# Reshaping a minibinder for a creatininase family protein

The target was a creatininase family protein from Nitrososphaerota.

Target sequence, possibly a single domain: MSIYNLGNDEIKNNKRRIIIPVGSLEQHGPHLPITTDSIIAEYLANQISKKISSYVLPVIPYGVSFEHKPFFNISLSNDLLSDLLTQICISLGENGFNYVIILNGHHGNMGVLQYVPQKVRHFNEKLSVFGINYWQLIEREFDHAGYVETSLMLAIKPNLVHMDKAKKGYVDDKKLHSTYSIFMNKPSSFKITKNGIWGDPTKATKQEGEKIISVTLKNLLRSIKELDELSDL

Starting binder sequence: MTYREVFERLAARYPEDARRYAAFGERYLREHGLTPASLGPWEQDRFVLAFRRAFPEGRKELQTFLLLFLIEEARR

In silico complex, binder last:
Amino acid sequence: MSIYNLGNDEIKNNKRRIIIPVGSLEQHGPHLPITTDSIIAEYLANQISKKISSYVLPVIPYGVSFEHKPFFNISLSNDLLSDLLTQICISLGENGFNYVIILNGHHGNMGVLQYVPQKVRHFNEKLSVFGINYWQLIEREFDHAGYVETSLMLAIKPNLVHMDKAKKGYVDDKKLHSTYSIFMNKPSSFKITKNGIWGDPTKATKQEGEKIISVTLKNLLRSIKELDELSDL
Amino acid sequence: MTYREVFERLAARYPEDARRYAAFGERYLREHGLTPASLGPWEQDRFVLAFRRAFPEGRKELQTFLLLFLIEEARR
Repeated sequence: MSIYNLGNDEIKNNKRRIIIPVGSLEQHGPHLPITTDSIIAEYLANQISKKISSYVLPVIPYGVSFEHKPFFNISLSNDLLSDLLTQICISLGENGFNYVIILNGHHGNMGVLQYVPQKVRHFNEKLSVFGINYWQLIEREFDHAGYVETSLMLAIKPNLVHMDKAKKGYVDDKKLHSTYSIFMNKPSSFKITKNGIWGDPTKATKQEGEKIISVTLKNLLRSIKELDELSDL
Repeated sequence: MTYREVFERLAARYPEDARRYAAFGERYLREHGLTPASLGPWEQDRFVLAFRRAFPEGRKELQTFLLLFLIEEARR
């Protein structure tokens, strides 16, 4: 259940779990909105909350997007996002939540999210914090404004997808994989795509997006149920 | 719970799977010249994909928490 429209007395203290969806504000090629990562993260969090007893925070619509220069991006520093998420988690613990899932929709946030649980535990050892990158729950290579993200957006917000503007971007293969690994730590990695696209959106479909959503939610639900069982033991 | 505690409890429940997945993880890192400390975002994605392809009927939650545990240990 999203807390976005709830009053103070509607947020019950008997719920232990809350989900923080995290996105970004960055270019997604000519055919997808700059809010794509935020839309996907929020959607998945709200869908999973219908299957489990969980609150959902409003999505955090900014992330670490420096790799998108010179394309449009609004980027937080790693330190600022880390401190923001850490302080939100501490506040959630003070409000009686003991179990936080940070559901990440943006690849550039990964470095920050791997440290947030440790930082939170420094202040509150009773608060469990888990970071999950949604694309790591699917059995496909992740992309940027390519087949996967475009198919997801066709299923979630089709009116925001402009398929007539979708064009093939940079396509990774084994030779380019080696070259790409050399550049992984550089903020400007999307420069090499020329059009901001990592992958090929031209064959994306709503039906494939629905399939990816179903697989992602199934695997996310399984992960959460395992965490619940471990907590109950 | 930490990622270490989650992985350890899952490994106690599914000890053969945990052993097989740890062995895969060590072999994969060695064969690609990687360490947990050198697993950047794209290396993590490729690791996960290779892991799931090696064990298509495997426990995806245990695979996920093994990766997160390795990363946590490298960052301590």

All structures and binding effects here are model predictions, and experiments might show something different.

## 1. P41->F/E61->Q

In the binder's helix 3, P41 rested against target H107 and M110. In helix 4, E61 lay along target R222, S223 and E226, close to the last one's negative charge. For this variant, predicted binding improved, and it became the running best.

F41 additionally reached target G108, G111 and I182, while Q61 hydrogen-bonded to target S223. The binder shifted, letting its Y3 hydrogen-bond to the backbone of target Q114. A ring covering more surface and an amide relieving charge repulsion could both have helped.

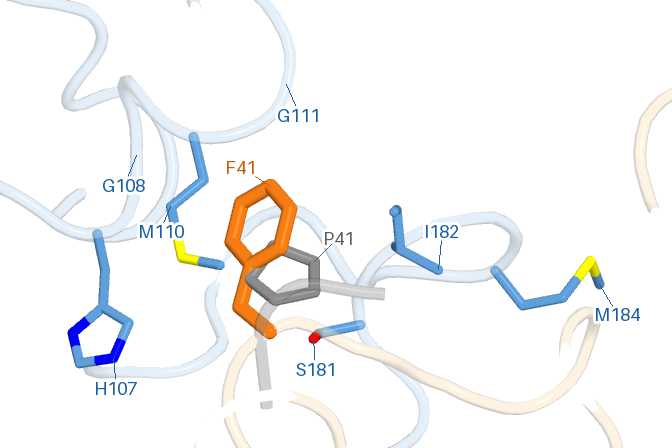
P41->F beside target H107, G108, M110, G111 and I182, with the old side chain gray, the new one orange and target residues blue. These views use one predicted model apiece and draw its polar contacts as dashes; the text follows the consensus of the predictions, so the two can differ.

## 2. L39->I/F41->V/Q44->M/K60->Q

Loop residue L39 grazed target I182, F41 covered the patch around target M110, Q44 hydrogen-bonded to target Q114, and K60, in helix 4, leaned on target N219. Against the running best, modelled binding was judged worse.

V41 reached only target H107 and M110, M44 lost the hydrogen bond, and I39 made no lasting contact. Q60 found the backbone of target Q136, but that apparently could not offset the thinner packing.

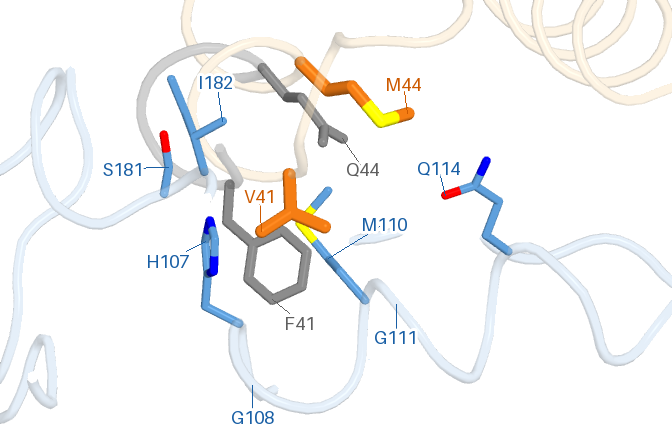
F41->V and Q44->M near target H107, M110, Q114 and I182.

## 3. M1->H/K60->N

The binder's M1 brushed target Q118 and R121, while K60 lay against target N219. Under these substitutions, the interface was predicted to weaken.

H1 settled on target R121, and N60 hydrogen-bonded to target R222 and S223. However, binder R52 now sat near the like-charged target R222, and helix 3 lost some packing, which may have outweighed the new bonds.

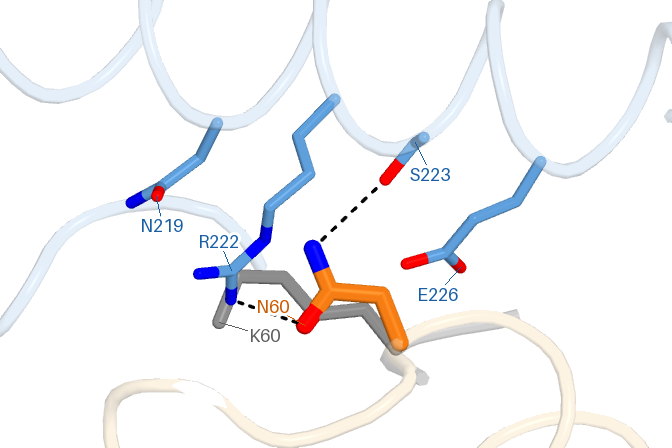
K60->N among target N219, R222, S223 and E226.

## 4. R46->Y/L49->M/Q61->E/L62->P

In helix 3, R46 hydrogen-bonded to target H177 and L49 lay across target E139, R140 and E141. In helix 4, Q61 bonded to target S223 and L62 skimmed target E226. Predicted binding deteriorated sharply.

The variant could not be placed reliably, leaving no contacts to interpret. Proline tends to disrupt helices, and E61 restored an acid near target E226, but neither can be singled out.

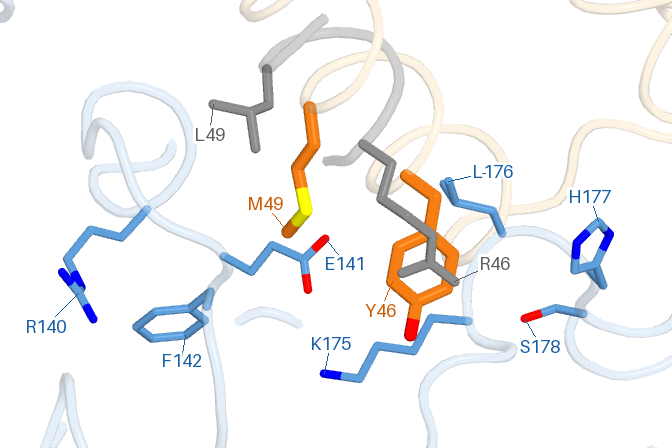
R46->Y and L49->M near target R140, E141 and H177.

## 5. M1->F/L49->S

M1 had only a glancing contact with target Q118 and R121, whereas L49 packed along target E139 to E141. Computed binding was judged far worse than for the running best.

No dependable binding arrangement emerged. Leucine can cover the hydrocarbon portions of charged side chains, which small, polar serine does poorly, though F1 may also have contributed.

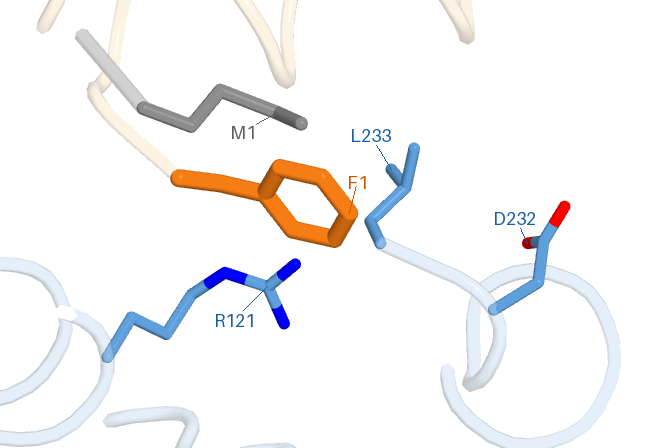
M1->F near target R121, D232 and L233, with the variant overlaid on the earlier design's pose.

## 6. D45->E/R46->S/L49->F/R52->I

All four sites lay in helix 3. D45 hydrogen-bonded to target H107, W135 and Q136, R46 to target H177, and R52 to the backbone of target Q136, while L49 covered target E139 to E141. The modelled interface became much weaker.

The binder's placement was again uncertain. Serine and isoleucine lack arginine's reach, and even the extra carbon of glutamate could misalign a hydrogen-bond network.

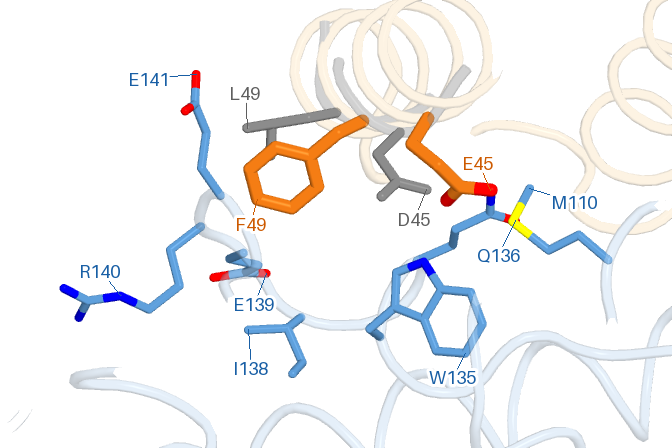
D45->E and L49->F near target W135, Q136 and E139 to E141, with the variant overlaid on the earlier design's pose.

## 7. A37->L/R59->Y

Both were binder loop positions: A37 just reached target F183, and R59 formed a salt bridge with target E229. Predicted binding deteriorated greatly.

L37 found no stable partner, and Y59 only grazed target R222 and E226. Binder R13 took over the bridge to target E229, but binder E57 lost its bridge to target R222. The cost may have come from this wider disturbance.

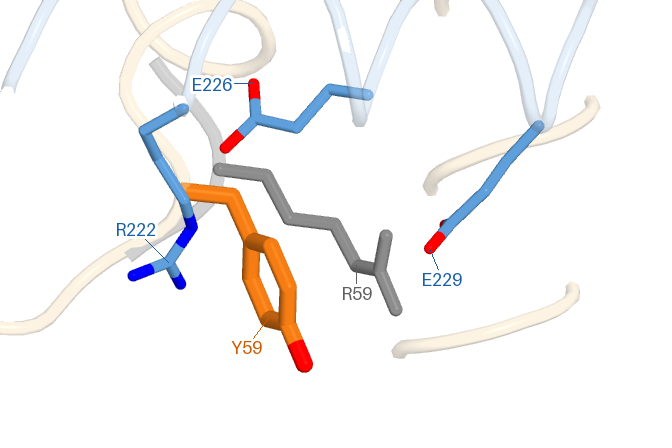
R59->Y beside target R222, E226 and E229.

## 8. Y3->L/R52->K

Y3, in helix 1, hydrogen-bonded to the backbone of target Q114, and R52 did the same with target Q136. This variant's modelled binding was judged far worse.

Its position on the target was unresolved. Leucine has no hydroxyl, and lysine keeps arginine's charge without its broad hydrogen-bonding group, so both backbone anchors may have suffered.

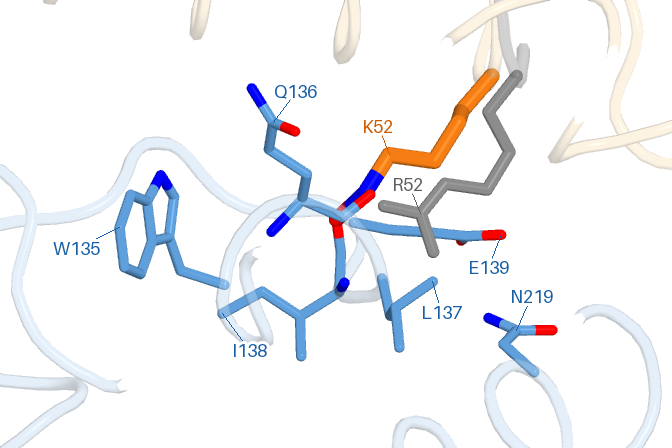
R52->K near target W135, Q136 and E139.

## 9. F41->P/Q61->Y

F41 spanned the patch from target H107 to I182, and Q61 hydrogen-bonded to target S223. Under this pair, the predicted interface became weaker.

P41 touched only target H107 and M110, and Y61 packed without the bond to target S223. The binder shifted, regaining some starting contacts while its Y3 left target Q114. Avoiding an acid at 61 was apparently insufficient to preserve the first variant's gain.

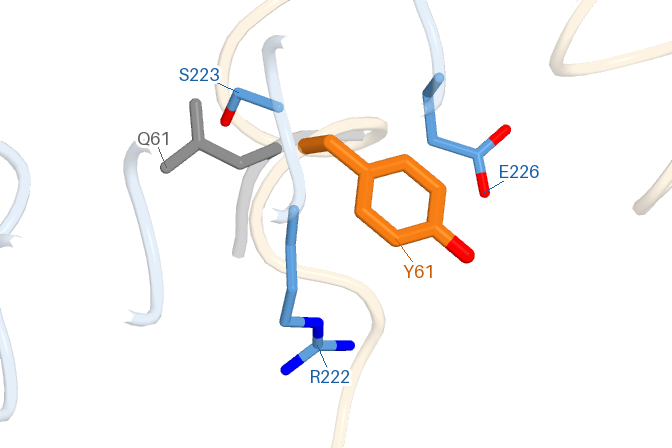
Q61->Y beside target R222, S223 and E226, with the old binder overlaid on the new pose.

## 10. P36->D/R59->H

Loop residue P36 had no persistent target contact, while R59 paired with target E229. Binding was predicted to deteriorate severely.

No trustworthy pose was found, so contacts cannot explain the result. Mostly neutral histidine is a poor salt-bridge partner, but replacing proline might also have loosened the binder's loop.

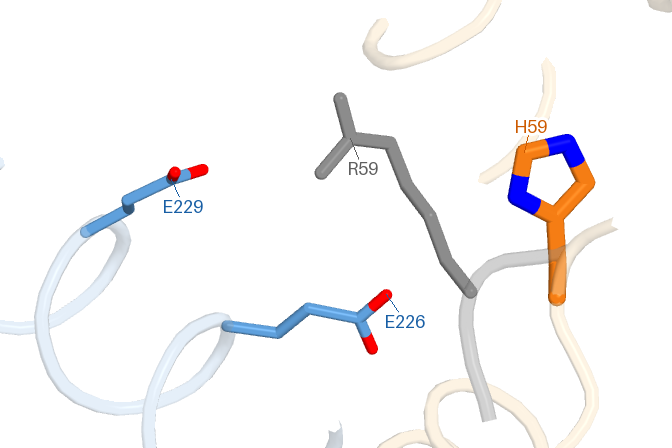
R59->H near target E226 and E229.

## 11. F41->W/V48->I

F41 lay on target H107, G108, M110, G111 and I182, and V48, further along helix 3, touched target Q136. Computed binding was judged better, making this the running best.

W41 traded target G111 and I182 for E67 and M184, while I48 stayed on target Q136. Both side chains were larger and plausibly filled the interface more fully, though their contributions were not separated.

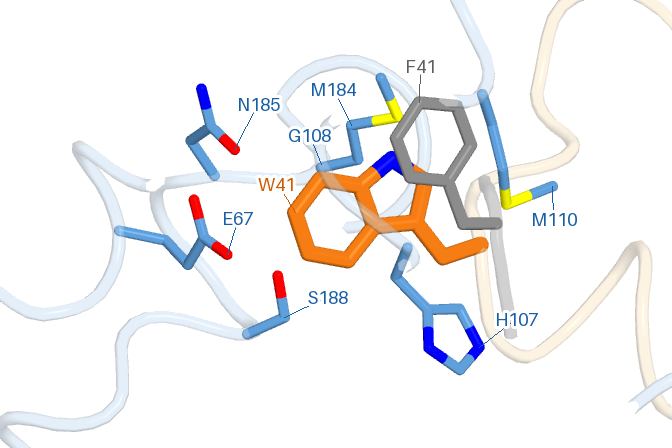
F41->W among target E67, H107, G108, M110 and M184.

## 12. Y3->V/L10->Y/R46->Y/E57->D

In helix 1, Y3 bonded to target Q114 and L10 touched target L230. R46 now formed a salt bridge with target E141, as loop residue E57 did with target R222. The interface was predicted to become far weaker.

V3 lost steady contact, and both salt bridges disappeared, Y46 being uncharged and D57 perhaps too short. A new hydrogen bond from Y10 to target E226 seemingly offered little compensation.

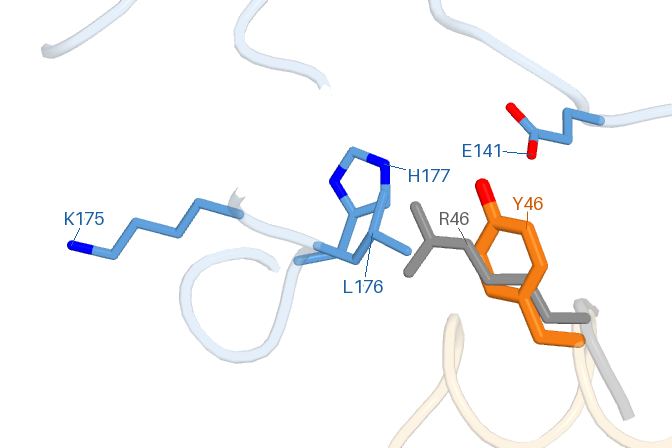
R46->Y near target E141, K175 and H177.

## 13. Y3->D/W42->E/R46->A/K60->F

Y3 held target Q114, W42 in helix 3 packed against target H107, R46 paired with target E141, and K60 touched target N219 near the positive R222. Predicted binding deteriorated markedly.

D3 scarcely reached target Q114, E42 moved to target Y180, and A46 lost contact. F60 retained target N219 without the charge repulsion, so the other three substitutions were likelier causes.

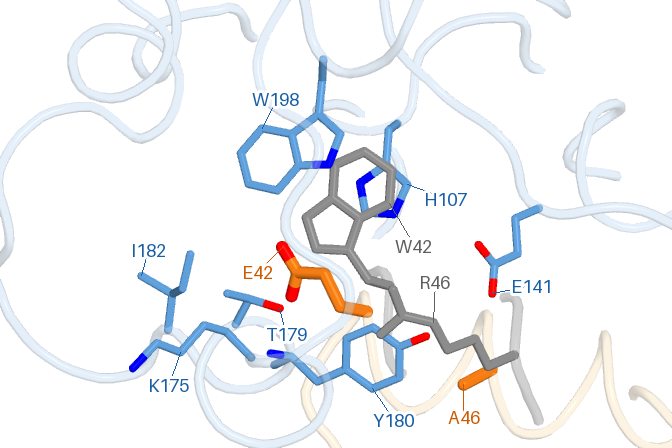
W42->E and R46->A near target H107, E141 and Y180.

## 14. G58->A/Q61->Y

The backbone of loop residue G58 hydrogen-bonded to target R222, and Q61 sat against target S223, E226 and L227. Modelled binding was judged far worse.

A58 kept its backbone bond, while Y61 reached the backbone of target G131 and abandoned S223. Both tyrosine variants at 61 lost the S223 bond, suggesting that glutamine fitted better, although alanine may also have strained the loop.

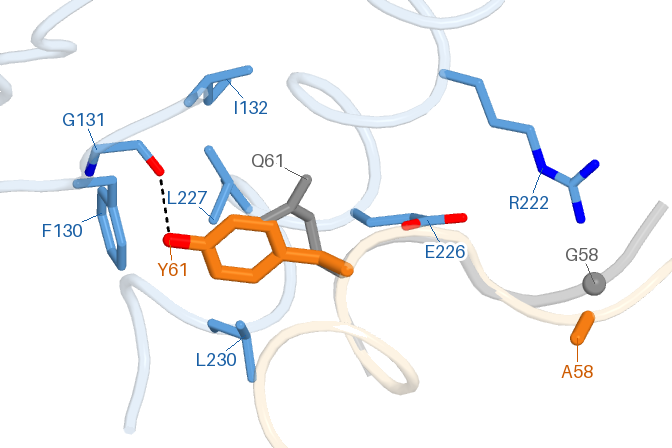
Q61->Y and G58->A near target G131, R222, E226 and L227.

## 15. V6->A/W41->F/R59->H/K60->F

V6, in helix 1, had no consistent contact, and W41 covered the patch around target M110. R59 paired with target E229, while K60 lay on target N219 near R222. The predicted interface became stronger, and this became the running best.

The binder shifted. F60 packed against target L137 and N219, F41 rested on target M110 and G111, and A6 and H59 made only light contacts. Binder R9 gained packing on target L230, and binder R13 and Y14 on target E229.

Replacing a repelled charge with a hydrophobic ring plausibly helped. Yet H59 and F60 had each appeared in much poorer variants, so the accompanying substitutions probably mattered.

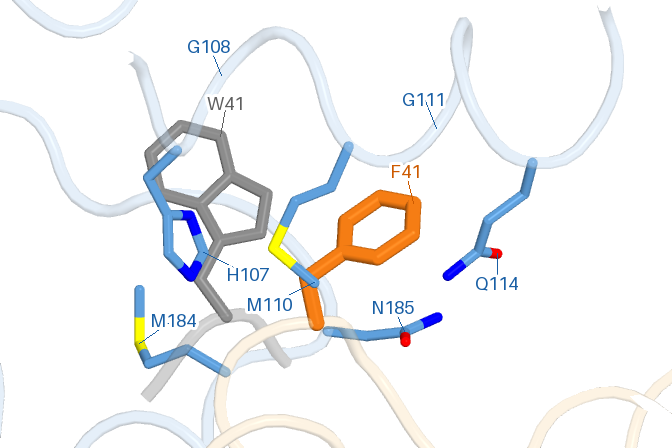
W41->F near target H107, M110, G111 and M184.

## 16. A6->G/D45->S

A6 brushed target L230, and D45 hydrogen-bonded to target H107, W135 and Q136. For this variant, predicted binding deteriorated.

S45 kept the bonds to target W135 and Q136 but lost H107, probably because a short hydroxyl cannot span what a carboxylate can. Glycine may also have loosened helix 1, and binder Y14 stopped packing against target E229.

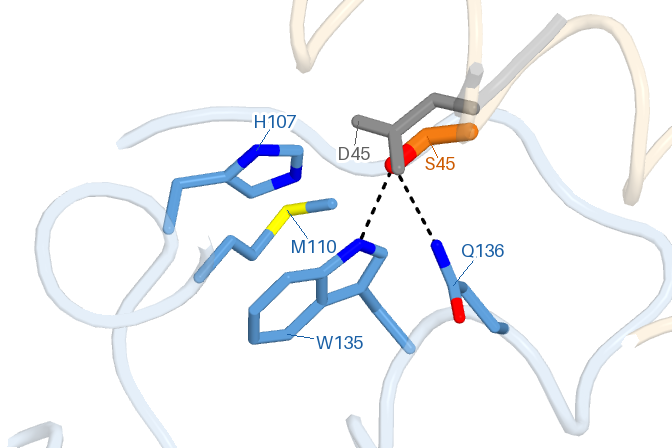
D45->S beside target H107, W135 and Q136.

## What the predictions favor

Variant 15 was the overall best, with a confidently modelled interface and far better predicted binding than the start. It carried V6->A/P41->F/V48->I/R59->H/K60->F/E61->Q.

Final binder sequence: MTYREAFERLAARYPEDARRYAAFGERYLREHGLTPASLGFWEQDRFILAFRRAFPEGHFQLQTFLLLFLIEEARR

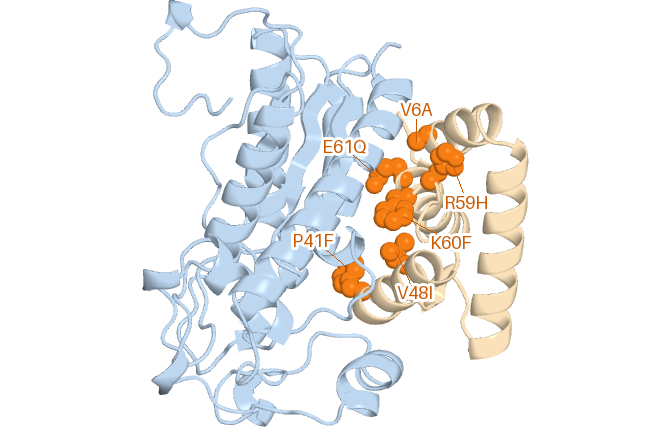
The final complex, with the target pale blue, the binder pale orange and side chains that differ from the start as orange spheres.

On the binder's helix 3, the predictions favor an aromatic ring at 41 over target M110, W42 against target H107, and aspartate at 45 linking target H107, W135 and Q136. They also favor aliphatic side chains at 48 and 49, against target Q136 and E139 to E141, and arginine at 52 reaching the target's Q136 backbone.

Along the target's N219 to L230 helix, the preferred binder had E57 pairing with target R222, a hydrophobic ring at 60 and a neutral amide at 61 bonding to target S223. Binder F65 packed on target F130, L227 and L230. At the binder's N-terminal end, tyrosine at 3 held target Q114, while R13 and Y14 engaged target E229.

The predictions discourage small side chains at 41, an acid or tyrosine at 61, and like charges facing target R222 or E226. Every variant replacing binder Y3, D45, R46, L49 or R52 also fared worse. Because substitutions always came in groups, these preferences remain inferences about combinations.